# Design review: a minibinder against Umezawaea isochorismate hydrolase

The starting design was a helical minibinder of 77 residues, modelled against isochorismate hydrolase from Umezawaea.

Target sequence: MIIPVLSARSVLILVDLQQWIVDKPLEPIPGPAVVEASVRLREAFDAEAAPVVIARYVRADGSDGGVAAPANRIVDALEPGRGEHVVTRSGVDAFSGTRLVSDLRDLGAKVLVIAGIATEHGVAATAGTALQLGYEVLVVSDATTGTTAEEHAAALRRLADAGAKVVTVGELLDR

Starting design: PSRSEVLARAKRRIREAAAAGQKVNYRFGFDVLKREYPDLPPKEAFDIVDLAPFVYALEGGPPMEVDEELEAAVRAQ

A model of the two together, with the target as the first chain:
């Protein structure tokens, strides 16, 4: 497997690293471990002047209090800076009903590196749509977690079968 | 039983109850699991029920009400 070199055409997408989600009893790794790995990824992308997109989930009907609710806040360690790309989603993936397609086009993106929670839900759906749109997709297996270890592993296998490259943080950054 | 099997059962029961117009909350999910999996430790049952609203919410279902007293009692064990 050939892992592309990080460049300004590589975009990191961090899916749903929100307070209430990170606090769930996730497997195979806990939410805080995904946050720690995502901080390392964000630092590496920043060092290469490669863009970072922060995706967050809110319910379409507003019943969860929307972006203003404390539970829906992006965790402090990954708080978006002023002018960073934030995508607020209510659909199945980070593309549906959002500006992500146009944002990625404006960034000149060719490679998407996807991490976050949950592997088998928002992460897999976003990665799957990215593949259908023609991007090269990397999913960082130790920077994502799911509701069960079985579902996490199955989602990664399905994504690999669909053409995604499943890599670890180390494989991506320690080259 | 595996976590995936128990979680799938909880999600199904919650979805069926919601479709029937029943109020779905943590107490409902926890009681289902205690009845159907009586040997499951209470903390494990609650953790699985706690995951179901996450997945159910992402599938467009109504939010489940948290039973703070039940959560505290289970976590104290």
């Amino acid at each position: 497997m050939i892992i592309p070199v990080l460049s300004a055409r590589s975009v990191l997408i961090l899916v749903d690293l929100q307070q209430w989600i990170v606090d769930k009893p996730l497997e195979p790794i806990p939410g805080p471990a995904v946050v720690e790995a995502s901080v390392r990824l964000r630092e590496a992308f920043d060092a290469e002047a490669a863009p970072v997109v922060i995706a967050r989930y809110v319910r379409a009907d507003g019943s969860d209090g929307g972006v203003a609710a404390p539970a829906n806040r992006i965790v402090d360690a990954l708080e978006p800076g002023r002018g960073e790309h934030v995508v607020t989603r209510s659909g199945v993936d980070a593309f549906s009903g959002t500006r992500l397609v146009s944002d990625l086009r404006d960034l000149g993106a060719k490679v998407l590196v996807i991490a976050g929670i949950a592997t088998e839900h928002g992460v897999a759906a976003t990665a799957g749509t990215a593949l259908q749109l023609g991007y090269e997709v990397l999913v960082v297996s130790d920077a994502t977690t799911g509701t069960t270890a079985e579902e996490h592993a199955a989602a990664l296998r399905r994504l690999a079968d669909a053409g995604a490259k499943v890599v670890t943080v180390g494989e991506l950054l320690d080259r | 039983p595996s976590r995936s099997e128990v979680l799938a059962r909880a999600k199904r029961r919650i979805r069926e109850a919601a479709a029937a117009g029943q109020k779905v909350n943590y107490r409902f999910g926890f009681d289902v699991l205690k009845r159907e999996y009586p040997d499951l430790p209470p903390k494990e049952a609650f953790d699985i029920v706690d995951l179901a609203p996450f997945v159910y919410a992402l599938e467009g279902g109504p939010p489940m009400e948290v039973d703070e007293e039940l959560e505290a009692a289970v976590r104290a064990q």

Binder helix 3 supplied most of the interface. Its D47, D50 and L51 gathered around target P25, with D50 forming a salt bridge to target K24. Its F54 lay against target W20, I21, K24, A118 and T147, and its L58 met target Y57 and H121. From binder helix 1, R3 paired with target E27, while S4 hydrogen-bonded to target T148 and E150.

All structures and outcomes here came from computation, not from experiment. Each round applied substitutions to the baseline, the best design up to that point.

## Round 1: L7->V/F54->H

Owing to L7->V/F54->H, the complex was predicted to weaken, and the baseline was kept. Binder L7 had only grazed target T147 and T148, whereas F54 had covered the largely nonpolar patch at target W20 and I21. The variant could not be placed reliably. The smaller, more polar histidine was the likelier cause, although neither substitution was tested alone.

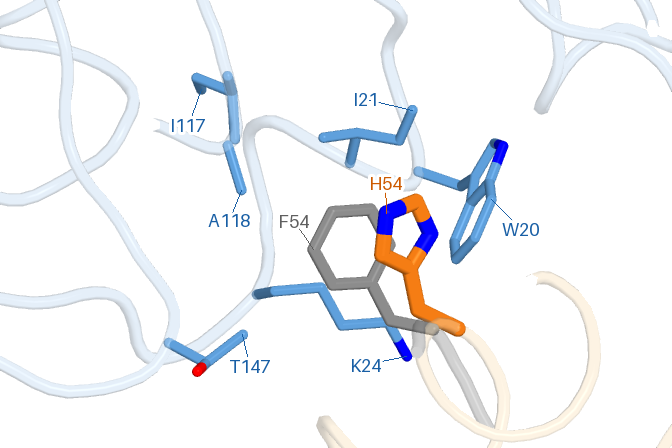
F54->H overlaid on the earlier pose near target W20, I21 and T147, with the old side chain gray, the new one orange and target residues blue. These views use one predicted model apiece and draw its polar contacts as dashes; the discussion ignores those that don't recur across predictions.

## Round 2: A73->E

The computed binding call for A73->E was a gain, and the variant became the baseline. Neither side chain at this helix 4 position made a lasting contact with the target. Elsewhere, binder P63 came to rest on target R59, but the contacts offered no direct explanation for the effect of glutamate.

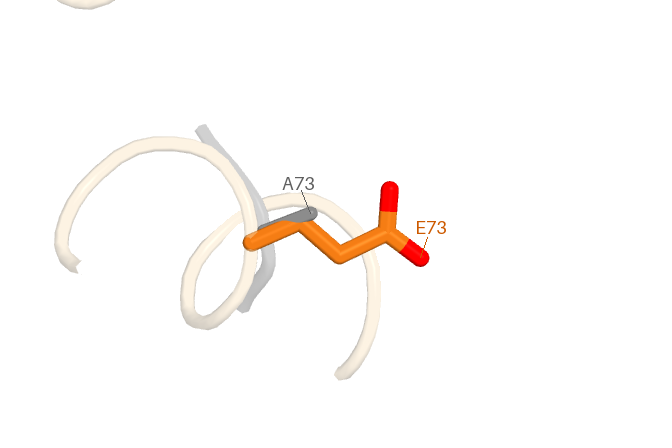
A73->E, with no target residue near enough to draw.

## Round 3: L51->R

Predicted binding by the L51->R variant trailed far behind that of the baseline, so it was dropped. Leucine had lain against target P25 and T147, and with arginine no dependable binding arrangement emerged. A proline ring and a threonine methyl group probably suited a compact hydrocarbon better than a long, charged side chain.

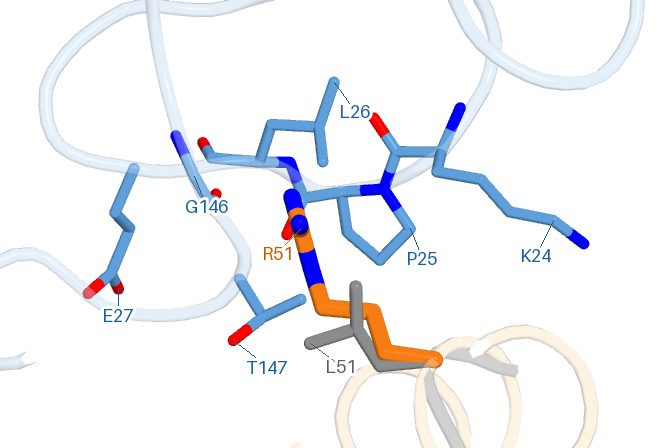
L51->R overlaid on the earlier pose near target P25, E27 and T147.

## Round 4: D47->Y

The modelled interaction between the target and the D47->Y variant suffered badly, and aspartate stayed. It had rested on target P25, while the tyrosine variant had no reliable placement. Aromatic rings often stack well on proline, so the loss suggested either too little room or a role for the negative charge.

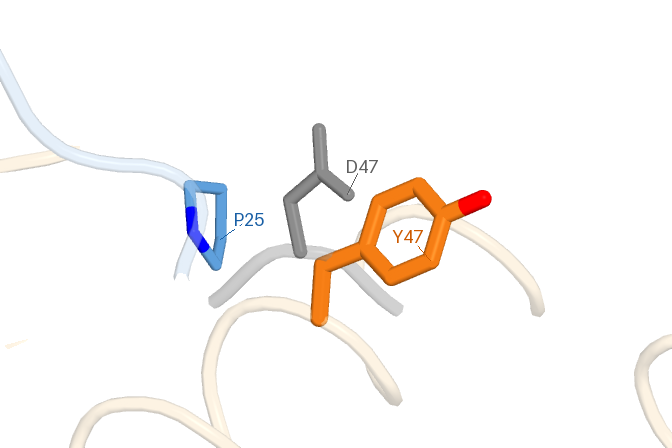
D47->Y beside target P25.

## Round 5: D50->K/L51->K

With D50->K/L51->K, the predicted complex weakened sharply, and both substitutions were discarded. Both original residues had touched target P25, and binder D50 had paired with target K24. The variant's position on the target was uncertain. Lysine at 50 could have turned attraction into repulsion, while lysine at 51 brought charge to a nonpolar contact, but this round could not separate the two effects.

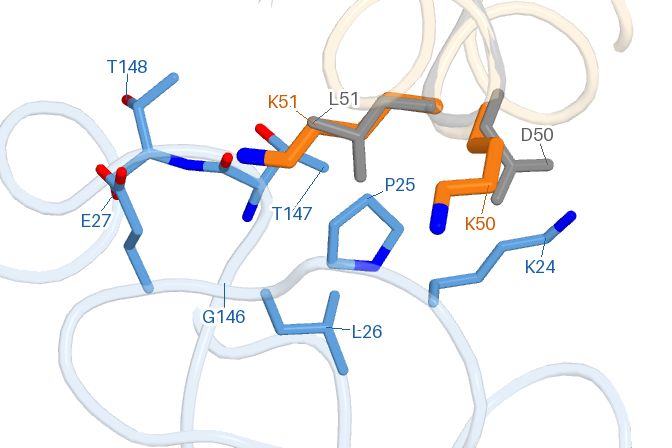
D50->K/L51->K overlaid on the earlier pose near target K24, P25 and T147.

## Round 6: S4->T/A57->Q

For S4->T/A57->Q, the predicted binding call was a gain, and both were carried forward. In the baseline, binder S4 had hydrogen-bonded to target T148. Threonine, which keeps the hydroxyl and adds a methyl group, bonded to target T148 and E150 and leaned on E151. Binder A57 had only brushed target Y57 and R59, whereas Q57 made a backbone hydrogen bond to that tyrosine. Binder P63 also reached target S63.

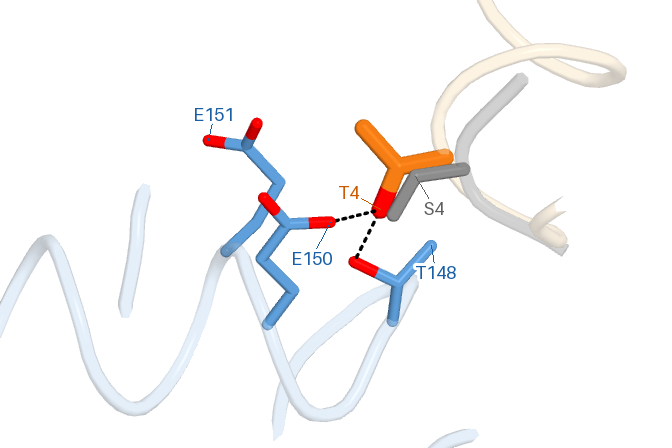
S4->T beside target T148, E150 and E151.

## Round 7: Q57->A

Computed binding by the Q57->A variant resembled that of the baseline, which kept its glutamine. Alanine gave up the backbone hydrogen bond to target Y57 for a glancing contact with target Y57 and R59. Since this reversal made little difference, binder T4 probably accounted for the preceding gain.

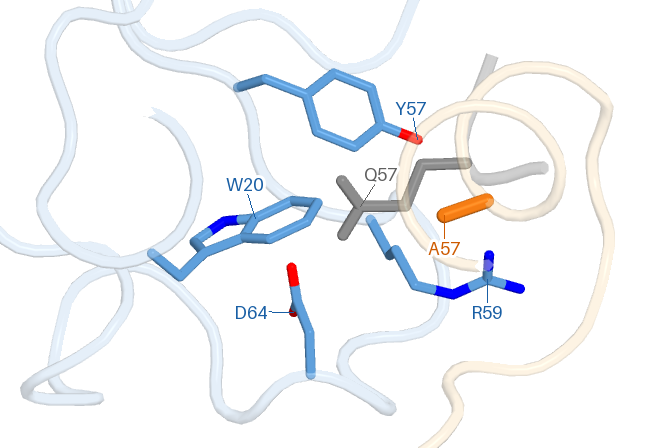
Q57->A near target W20, Y57, R59 and D64.

## Round 8: F54->L

The predicted interaction with the target benefited from F54->L, which entered the baseline. Phenylalanine had contacted target W20, I21, A118 and T147, and leucine retained only W20 and I21. The narrower footprint did not explain the gain, but the result suggested that this patch could accept a hydrophobic side chain without an aromatic ring.

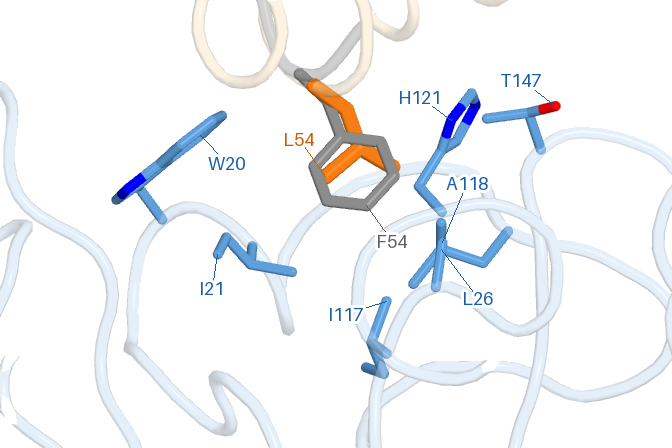
F54->L among target W20, I21, A118 and T147.

## Round 9: D47->W

Owing to D47->W, the modelled complex weakened greatly, and the baseline stood. Aspartate had again sat against target P25, and the tryptophan variant found no convincing fit. As with tyrosine, either the added bulk or the lost charge could have been responsible.

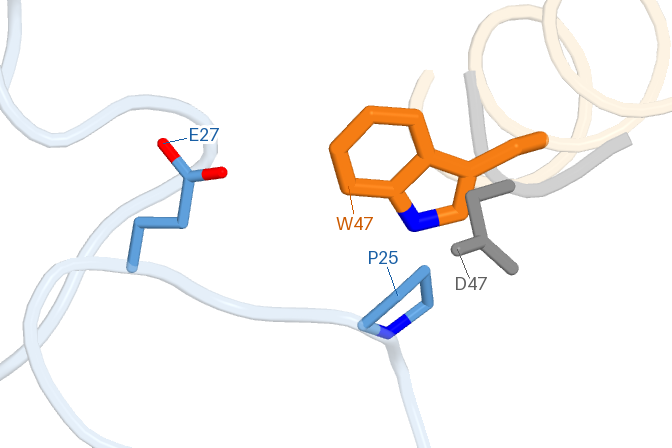
D47->W beside target P25 and E27.

## Round 10: L54->Q/V55->S

The computed call for L54->Q/V55->S was a large loss of binding, so neither was kept. Binder L54 had covered target W20 and I21, and binder V55 had touched target H121. The variant could not be positioned with confidence. Making both neighbours polar probably removed much of the hydrophobic face of helix 3, though the share of each was unresolved.

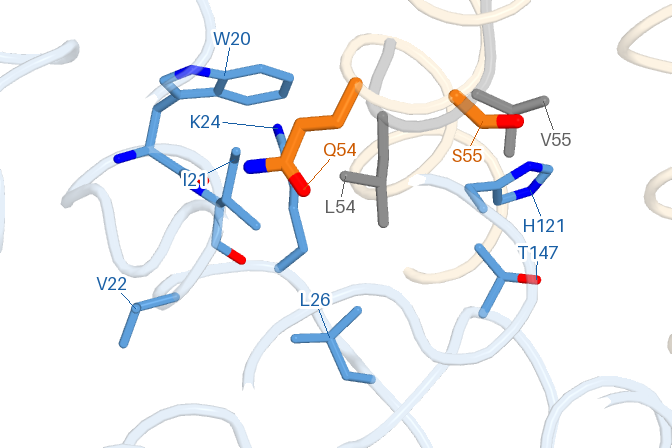
L54->Q/V55->S overlaid on the earlier pose near target W20, I21 and H121.

## Round 11: Y56->F/P63->W

Predicted binding by the Y56->F/P63->W variant surpassed that of the baseline, which it replaced. In the binder loop, P63 had touched target R59 and S63, and tryptophan extended this to target W20 and D64. Binder position 56 went from no stable contact to a faint one with target R59.

Binder P53 picked up target W20, and binder L58 shifted from target Y57 to V92. Binder Q57 lost its backbone bond to target Y57, and binder T4 its packing against target E150. The broad indole ring, well suited to lying against arginine and aromatic side chains, was a plausible contributor, but the gain belonged to the pair.

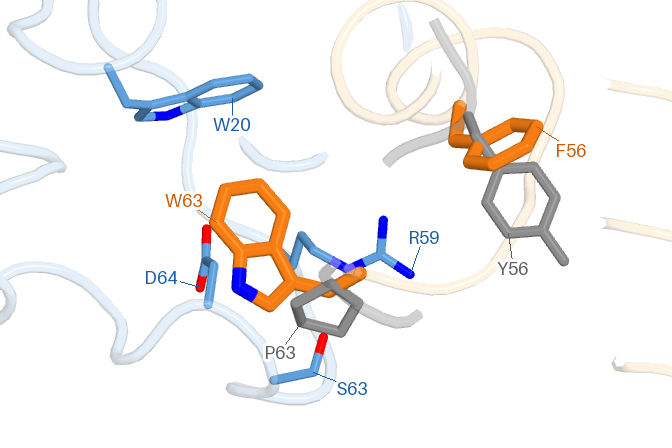
Y56->F/P63->W near target W20, R59, S63 and D64.

## Round 12: Q22->R/N25->D

The modelled interaction was essentially unaffected by Q22->R/N25->D, and the baseline did not change. Neither binder loop position engaged the target consistently before or after, so the new charges probably faced solvent.

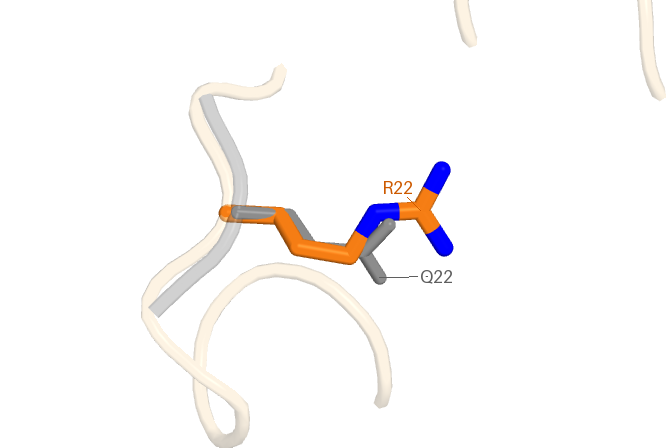
Q22->R, with no target residue close enough to show.

## Round 13: P53->I/L54->F

With P53->I/L54->F, the complex was predicted to strengthen, and both were adopted. Binder P53 had touched target W20, whereas isoleucine made no persistent contact. Binder L54 had by now been contacting target W20, I21 and T147, and phenylalanine added K24. Binder Q57 gained a backbone hydrogen bond to target R59, while binder Y26 and D50 lost hydrogen bonds to target K24, and D50 left target P25.

Leucine had been favored in round 8, so the preference at 54 seemed to depend on its surroundings. Removing the neighbouring proline may have changed how helix 3 presented the ring, but this was not tested separately.

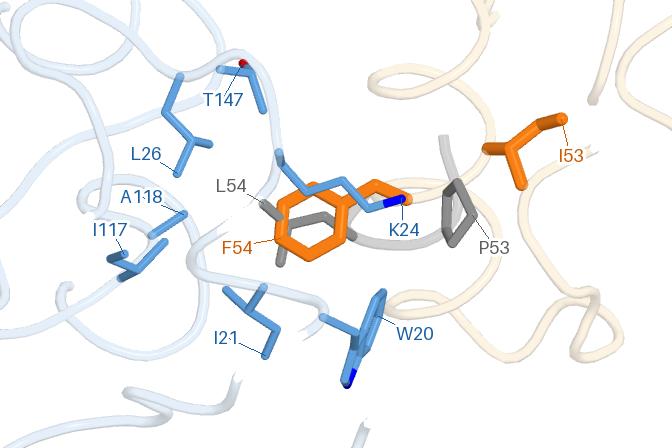
P53->I/L54->F near target W20, I21, K24 and T147.

## Round 14: F54->R

The predicted binding call for F54->R was a heavy loss, and phenylalanine remained. Its ring had lain against target W20, I21, K24 and T147, while the arginine variant yielded no trustworthy arrangement. Burying a positive charge on a hydrophobic patch beside a lysine was probably costly.

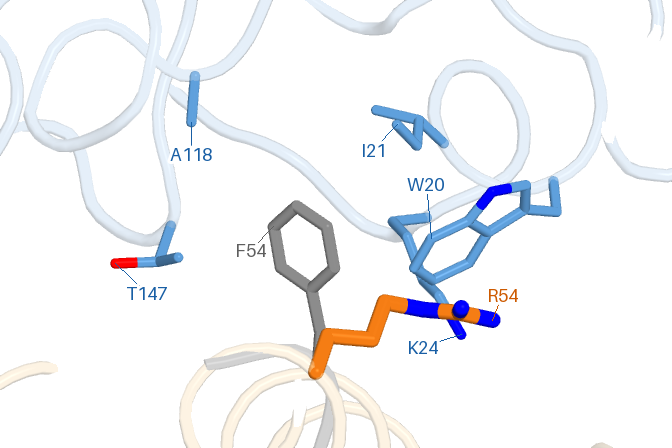
F54->R overlaid on the earlier pose near target W20, I21, K24 and T147.

## Round 15: L51->K

Computed binding by the L51->K variant fell far short of the baseline, so leucine was retained. Lysine preserved the packing against target P25 and T147, adding a salt bridge to target E27 and a hydrogen bond to the T147 backbone. Binder Y26 and V55 also gained contacts, with target K24 and T147 respectively.

However, binder R3 lost its salt bridge and packing with target E27, along with its bond to the target P25 backbone. Lysine appeared to displace an existing partner while bringing charge into a nonpolar site, costs that the new contacts evidently did not repay.

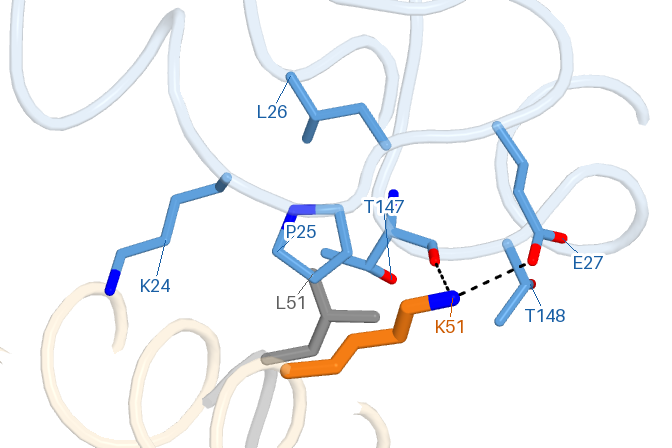
L51->K near target P25, E27 and T147.

## Round 16: F54->Y/V66->W

The predicted interaction between the target and the F54->Y/V66->W variant was about unchanged, and neither substitution was adopted. Tyrosine kept the ring's contacts with target W20, I21, K24 and T147, suggesting that its hydroxyl was tolerated. Binder V66 had skimmed target K24, and tryptophan there made no lasting contact.

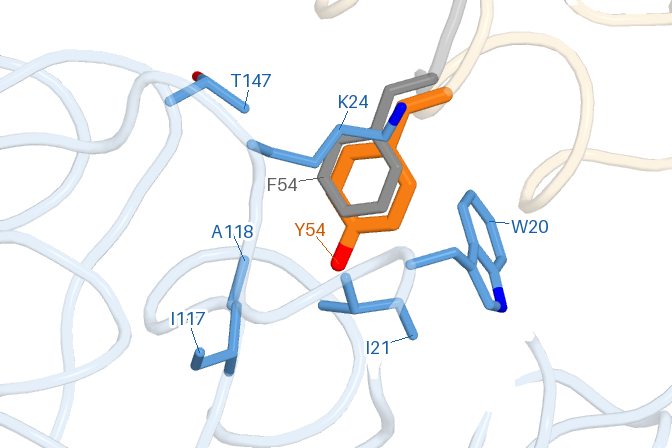
F54->Y among target W20, I21, K24 and T147.

## Final design: S4->T/P53->I/Y56->F/A57->Q/P63->W/A73->E

The round 13 design was the best overall. It was predicted to bind far better than the start, and its interface was modelled with confidence.

Final sequence: PSRTEVLARAKRRIREAAAAGQKVNYRFGFDVLKREYPDLPPKEAFDIVDLAIFVFQLEGGPWMEVDEELEAEVRAQ

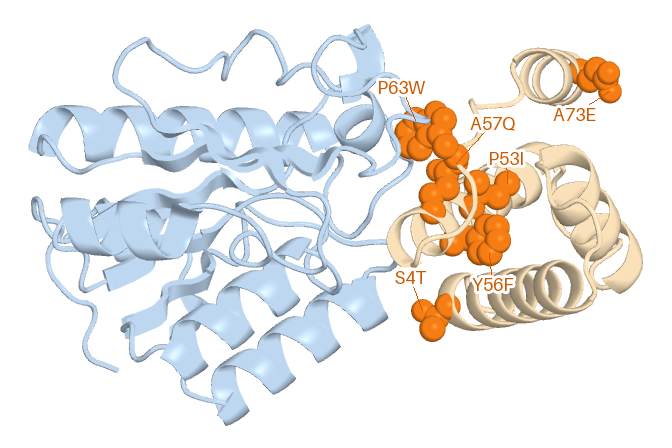
The whole final complex, with the target pale blue, the binder pale orange and side chains that differ from the start as orange spheres.

The predictions favored a hydrophobic centre on binder helix 3: leucine at 51 against target P25 and T147, and phenylalanine or leucine at 54 against target W20 and I21, with tyrosine apparently tolerated. Binder V55 and L58 continued that face over target H121. Tryptophan at binder 63, introduced together with F56, spread it toward target R59 and D64.

Around this centre, the favored designs kept complementary polar groups: binder R3 against target E27, D50 against target K24, and T4 hydrogen-bonded to target T148 and E150. They also kept the small, acidic D47 beside target P25, and E73, whose benefit remained unexplained.

The predictions argued most clearly against large aromatics at binder 47 and positive charge at 51 or 54. Lysine at 50, histidine or glutamine at 54 and serine at 55 also looked best avoided, though each was tested only as part of a pair.